# Reading a nanobody's interface with MraZ

The starting design is a 116-residue nanobody that sits against helices and loops of the transcriptional regulator MraZ, from the Bacteroidota/Chlorobiota group. All three binding loops (CDRs) and parts of the framework touch the target.

Target sequence: MDAKGRVSIPSKFRKYINEAANETFVMTRGIVQCIDLYPLDLWREEVLPRINQLDDFDPEESIFKRLLFEYASEDKLDSQSRLLIPKKLIEFAEIEKDVLILGQNKKIEIWNPAIYEAHKKENTLSFAEIAKQVMSNKKK

Starting design: QLQLVESGGGLVQAGGSMRLSCAASGSVRHSLMGWHRQAPGKQRELVAAILVDFERYDDSVKGRFTISRDNTKNTVYLQMNSLKVEDTAVYYCARRVGFSSDYHIWGQGTQVTVSS

Predicted structure:
């Protein structure tokens, strides 16, 4: 990240962005300590409907839905293919000079590299634990 | 792997108070943390959740329970006041790790027994 809080978006991610997005992105926080970056068309057509399905009466989902919208910011790539990251998101994700940029399905994630490594270590469930939670948490 | 260890449970008289602690082996600062409870023969239910500055409570505990966190100790607390016999349960600390499913990382639980 440069001194003005801008992050360059690698060309390998820019190749797959639909022209309908008009180089515009919505940035918000994740449930984990990263910045989620969505092309505008993906945000409107797929992401926003899923966020709106979060249950306003569920204490966990309602808190997160509120924070997703509070952190949300829309901006366009500049002529050098950079995005200005809002200070609120820089502080949340603890973004410094070095960043890790990942593609995840149709979104881009921006991470502090050390936080990403800690996240992988802390949030890995065993296969047995994942299977147990999936089986016991199904609504049927 | 993140570990969550609950403590502070035990036997308490109705109307009494108790504070539960959840020590985490990693940071809780930006995590969606919560307390759940499970009474015998019942499903586990969310009691309280905390994320950043936001706290939410199940209606059965509003005004009596307070969730809080100490980021320097990586510890989440549940202050329980005006305890009732129906608050008797095993209390679990949890981190939520996904939205589209109820994935949590769970502690092993601490027993709270409220006697009349």
């Amino acid at each position: 990240m440069d001194a003005k809080g801008r992050v360059s978006i690698p060309s390998k991610f820019r190749k797959y962005i639909n022209e309908a997005a008009n180089e515009t992105f919505v940035m918000t926080r994740g449930i984990v300590q990263c910045i989620d970056l969505y092309p505008l068309d993906l945000w409107r057509e797929e992401v926003l409907p899923r966020i709106n399905q979060l249950d306003d009466f569920d204490p966990e989902e309602s808190i997160f839905k509120r924070l997703l919208f509070e952190y949300a910011s829309e901006d366009k790539l500049d002529s050098q293919s950079r995005l200005l990251i809002p200070k609120k998101l820089i502080e949340f994700a603890e973004i410094e000079k070095d960043v890790l940029i990942l593609g995840q399905n149709k979104k881009i994630e921006i991470w502090n590299p050390a936080i990403y490594e800690a996240h992988k270590k802390e949030n890995t469930l065993s296969f047995a634990e994942i299977a147990k939670q999936v089986m016991s948490n199904k609504k049927k | 792997q993140l570990q969550l260890v609950e403590s502070g449970g035990g036997l308490v008289q109705a109307g009494g108070s108790m504070r539960l602690s959840c020590a985490a082996s990693g940071s809780v600062r930006h995590s969606l943390m919560g307390w759940h409870r499970q009474a015998p023969g019942k499903q586990r239910e969310l009691v309280a959740a905390i994320l950043v500055d936001f706290e939410r409570y199940d209606d059965s505990v509003k005004g009596r329970f307070t969730i809080s966190r100490d980021n320097t100790k990586n510890t989440v607390y549940l202050q329980m006041n005006s305890l009732k016999v129906e608050d008797t349960a095993v209390y679990y600390c949890a981190r939520r790790v996904g939205f589209s499913s109820d994935y949590h990382i769970w502690g092993q639980g601490t027993q709270v027994t409220v006697s009349s």

Every structure here is predicted, and every binding verdict is computed from those structures rather than measured. Numbering runs sequentially along each chain, without an antibody scheme. Each replacement is made in the parent sequence, the best binder so far.

## F to L at position 54

In CDR2, F54 rests against target I63, R66 and L67. Is leucine a help, a hindrance, or neither for binding?

A predicted help, and it is carried forward. Leucine keeps target I63 and R66, while binder F99 gains contact with the target's L54. A smaller hydrophobic side chain may fit this helix more comfortably.

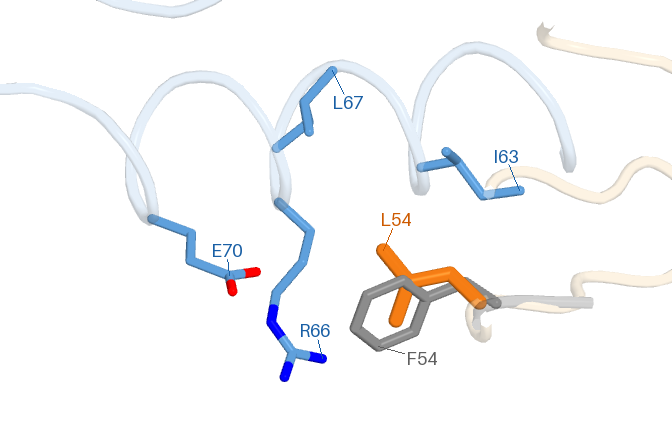
F to L at position 54, with the old side chain gray, the new one orange, and target I63, R66 and L67 blue. Here and below, any dashes link polar atoms that lie close in one sampled model; only those that persist from model to model count as bonds in the text.

## F to W at position 99

In CDR3, F99 touches target L54 and F64. What's the verdict on tryptophan?

Neutral: predicted binding is about the same, so the parent sequence stays. Tryptophan meets target I31, R50, I51 and F64 but leaves L54, perhaps an even trade.

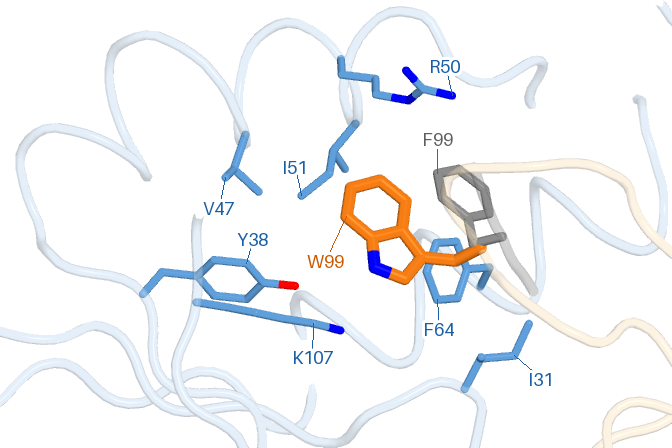
F to W at position 99, beside target I31, R50, I51 and F64.

## L to F at position 51

In CDR2, L51 lies against target R29, I63 and L67. Is the phenylalanine design a weaker or stronger partner?

Far weaker, the prediction suggests, and leucine stays. No reliable pose emerges, so contacts cannot explain the loss. The ring may be hard to accommodate in this parent sequence.

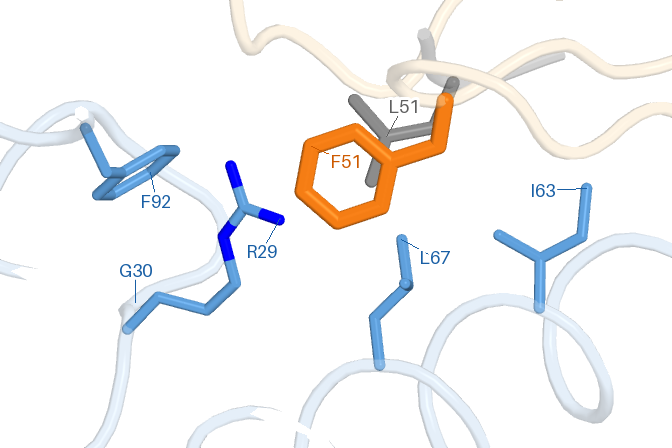
L to F at position 51, beside target R29, I63 and L67.

## V to W at position 97

In CDR3, V97 touches target N123. Is binding preserved, improved, or reduced with tryptophan?

Sharply reduced in the prediction, so valine stays. The design cannot be placed with confidence; the large indole ring may simply lack room.

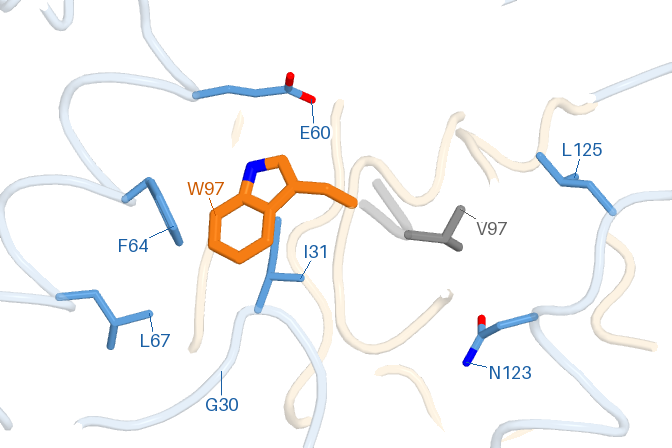
V to W at position 97, overlaid on the parent's pose near target N123 and L125.

## Y to W at position 103

In CDR3, Y103 nestles against target L125, I130, Q133 and V134. Does tryptophan help binding, hinder it, or neither?

It is predicted to hinder greatly, and tyrosine stays. The pose becomes uncertain, so a poor fit for the larger ring is only a guess.

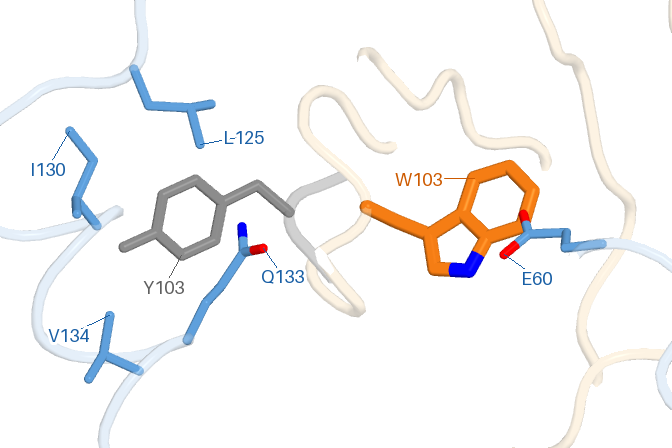
Y to W at position 103, overlaid on the parent's pose near target L125, I130, Q133 and V134.

## H to L at position 30

In CDR1, H30 touches target Q33 and F92, hydrogen-bonding to Q33. What's the verdict on leucine?

Unfavorable, with weaker predicted binding, so histidine stays. Leucine touches both residues but cannot make the hydrogen bond. That loss probably outweighs a new salt bridge between the binder's R29 and target E94.

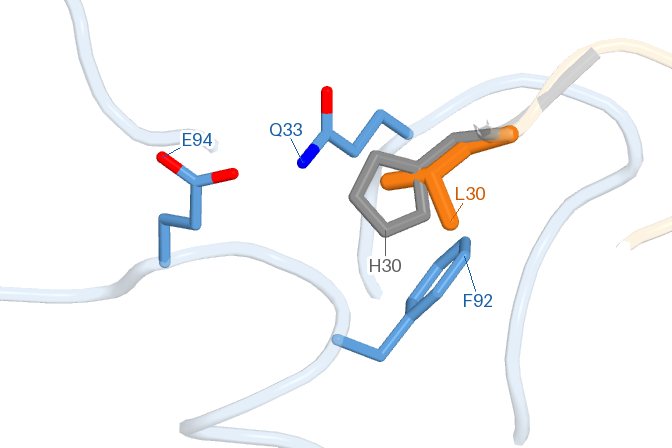
H to L at position 30, beside target Q33, F92 and E94.

## V to D at position 52

In CDR2, V52 only grazes target R29. Does aspartate make a weaker or stronger partner?

Stronger, as modelled, and this design becomes the parent sequence. Aspartate forms a salt bridge with target R29, likely exploiting a positive charge that valine cannot pair with.

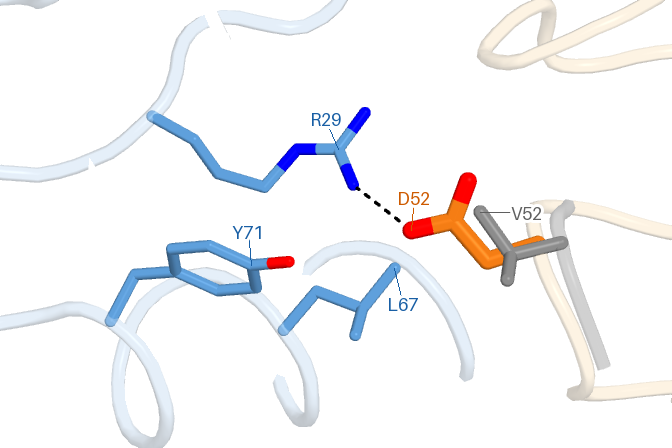
V to D at position 52, beside target R29, L67 and Y71.

## D to S at position 52

Binder D52 now pairs with target R29. Is binding preserved, improved, or reduced following replacement with serine?

Reduced, by computation, so aspartate stays. Serine merely brushes target R29 and L67, and binder Q1 loses a hydrogen bond to target T124's backbone. With both valine and serine trailing aspartate, negative charge seems to matter more than polarity alone.

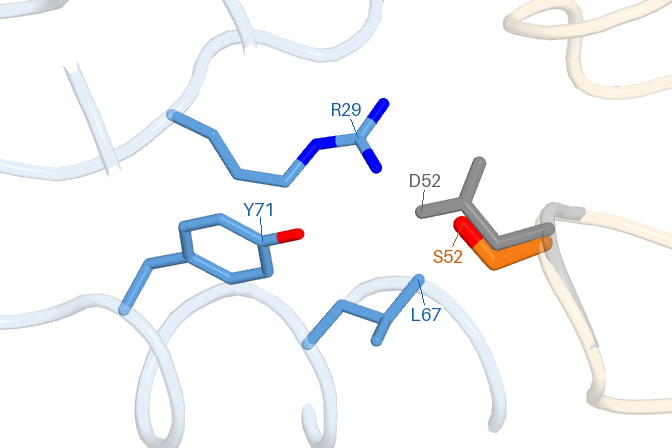
D to S at position 52, beside target R29, L67 and Y71.

## D to N at position 58

In CDR2, D58 scarcely reaches target P59. Is asparagine a help, a hindrance, or neither?

Neither, really, in the prediction, and the parent sequence stands. Asparagine makes the same glancing contact, so charge probably matters little here.

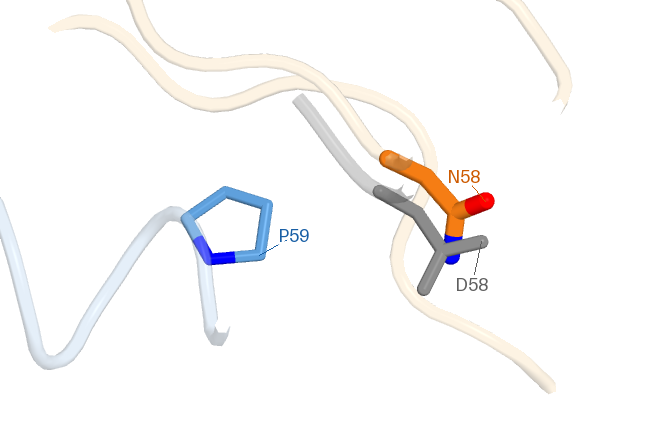
D to N at position 58, beside target P59.

## L to D at position 51

Binder L51 currently rests on target I63 and L67. What's the verdict on aspartate?

Very unfavorable: predicted binding is far weaker, and the replacement is dropped. There is no dependable pose to inspect, but burying a charge against two hydrophobic residues is likely costly.

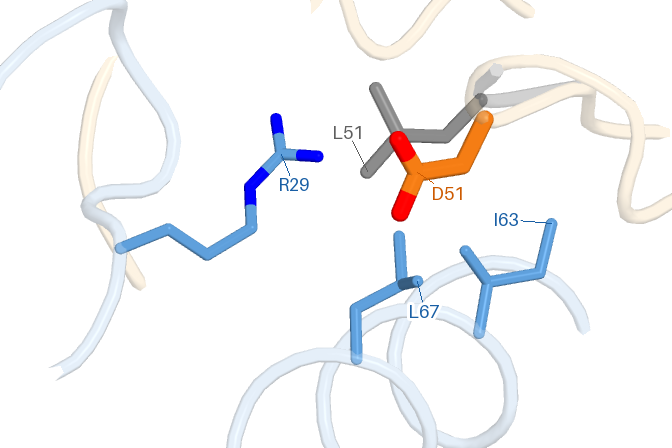
L to D at position 51, overlaid on the parent's pose near target R29, I63 and L67.

## L to F at position 51, alongside D52

Binder L51 touches target I63 and L67, and its neighbor is now D52. Does phenylalanine make this parent sequence a weaker or stronger partner?

Stronger, the prediction indicates, and it is carried forward. The ring keeps both contacts and adds target R29 and I31. The same replacement fares far worse beside binder V52, and nothing else differs between those designs. The D52 salt bridge may hold target R29, or the binder's loop, in a position that admits the ring.

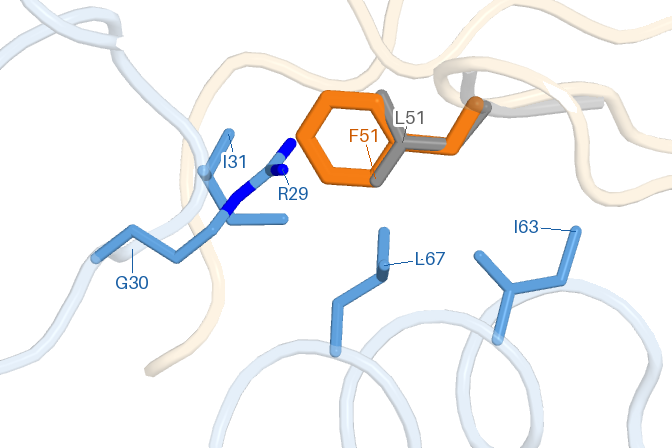
L to F at position 51, beside target R29, I31, I63 and L67.

## V to E at position 97

Binder V97 still leans on target N123. Is binding preserved, improved, or reduced with glutamate?

Roughly preserved, as modelled, so valine stays. Glutamate hydrogen-bonds to target N123, but binder R95 loses its hydrogen bond to that residue and binder I105 its packing there. Binder Q1 also loses a hydrogen bond to target E129. The gain and losses plausibly cancel.

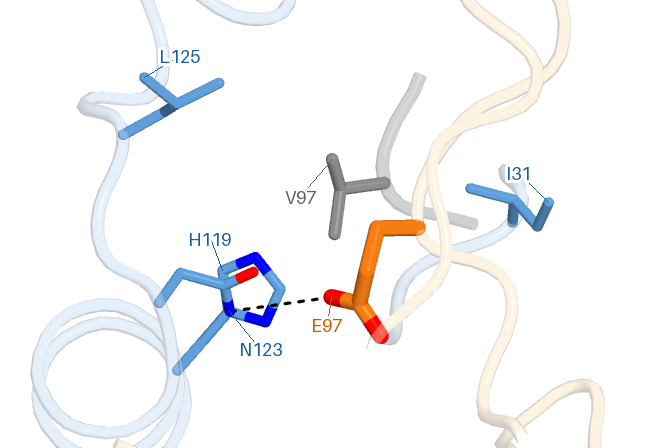
V to E at position 97, beside target N123 and L125.

## F to W at position 99, alongside F51 and D52

Binder F99 now touches target I31, E61 and F64. Does tryptophan help, hinder, or do neither here?

It helps predicted binding and joins the parent sequence. Tryptophan spans target I31, V47, R50, I51, L54 and F64. Binder H36 gains a hydrogen bond to target E60, and binder R96 gains packing and a salt bridge with target E61.

Since this replacement is neutral in the earlier parent sequence, binder F51 and D52 may let the ring fill this largely hydrophobic pocket more completely. No design separates their roles in that effect.

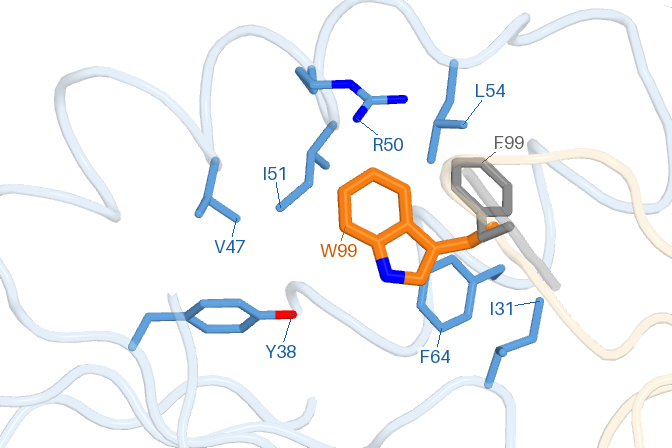
F to W at position 99, beside target I31, V47, R50, I51, L54 and F64.

## F to V at position 51

Binder F51 covers target R29, I31, I63 and L67. What's the verdict on valine?

Unfavorable, with weaker binding expected, so phenylalanine stays. Valine reaches only target I63 and L67. Binder L32 and W99 both lose target I31, and W99 also loses target V47. Valine seems too short to support the surrounding packing.

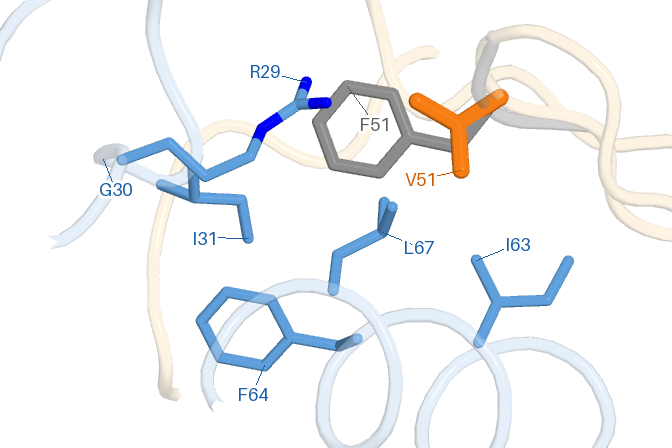
F to V at position 51, beside target R29, I31, I63 and L67.

## R to P at position 96

In CDR3, R96 contacts target I31, E60 and E61, forming salt bridges with both glutamates. Is the proline design a weaker or stronger partner?

Far weaker, by prediction, and arginine stays. Proline keeps only target I31. Binder H36 loses its hydrogen bond to target E60, and binder W99 loses target V47 and R50. New contacts from binder R56 to target S62 and binder V97 to target L125 do not compensate. The lost salt bridges are a likely cause, and proline's rigid backbone may also distort the loop.

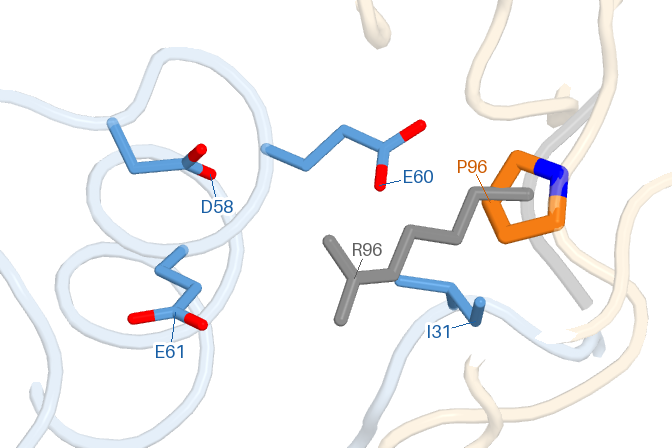
R to P at position 96, beside target I31, E60 and E61.

## What MraZ wants from a binder

The best design combines F to L at position 54, V to D at position 52, L to F at position 51 and F to W at position 99. It has a confidently modelled interface and is predicted to bind far better than the start.

Final design: QLQLVESGGGLVQAGGSMRLSCAASGSVRHSLMGWHRQAPGKQRELVAAIFDDLERYDDSVKGRFTISRDNTKNTVYLQMNSLKVEDTAVYYCARRVGWSSDYHIWGQGTQVTVSS

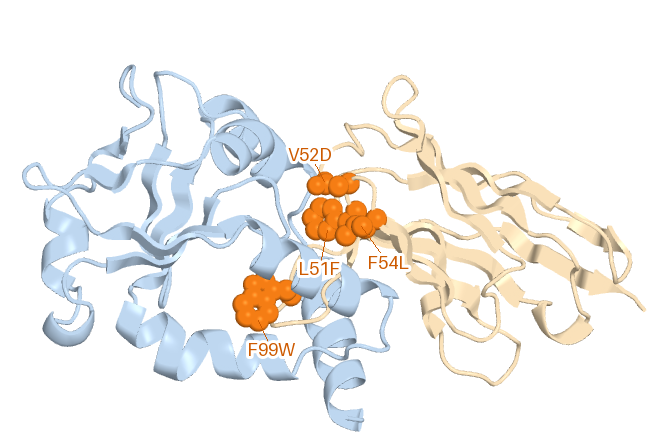
The whole final complex, with the target pale blue, the binder pale orange, and side chains that differ from the start as orange spheres.

The predictions favor hydrophobic packing flanked by matched charges. In CDR2, that means leucine at position 54 against target I63, R66 and L67, and aspartate at 52 opposite target R29. With that aspartate present, phenylalanine suits position 51. In CDR3, they favor arginine at 96 facing target E60 and E61, tyrosine at 103 and, given this CDR2, tryptophan at 99 in the pocket around target F64. In CDR1, histidine is preferred to leucine at 30.

Asparagine at binder position 58 and glutamate at 97 are tolerated without gain. The predictions argue against aspartate or valine at 51, valine or serine at 52, proline at 96, and tryptophan at 97 or 103. They also favor judging a bulky side chain afresh whenever the interface around it changes.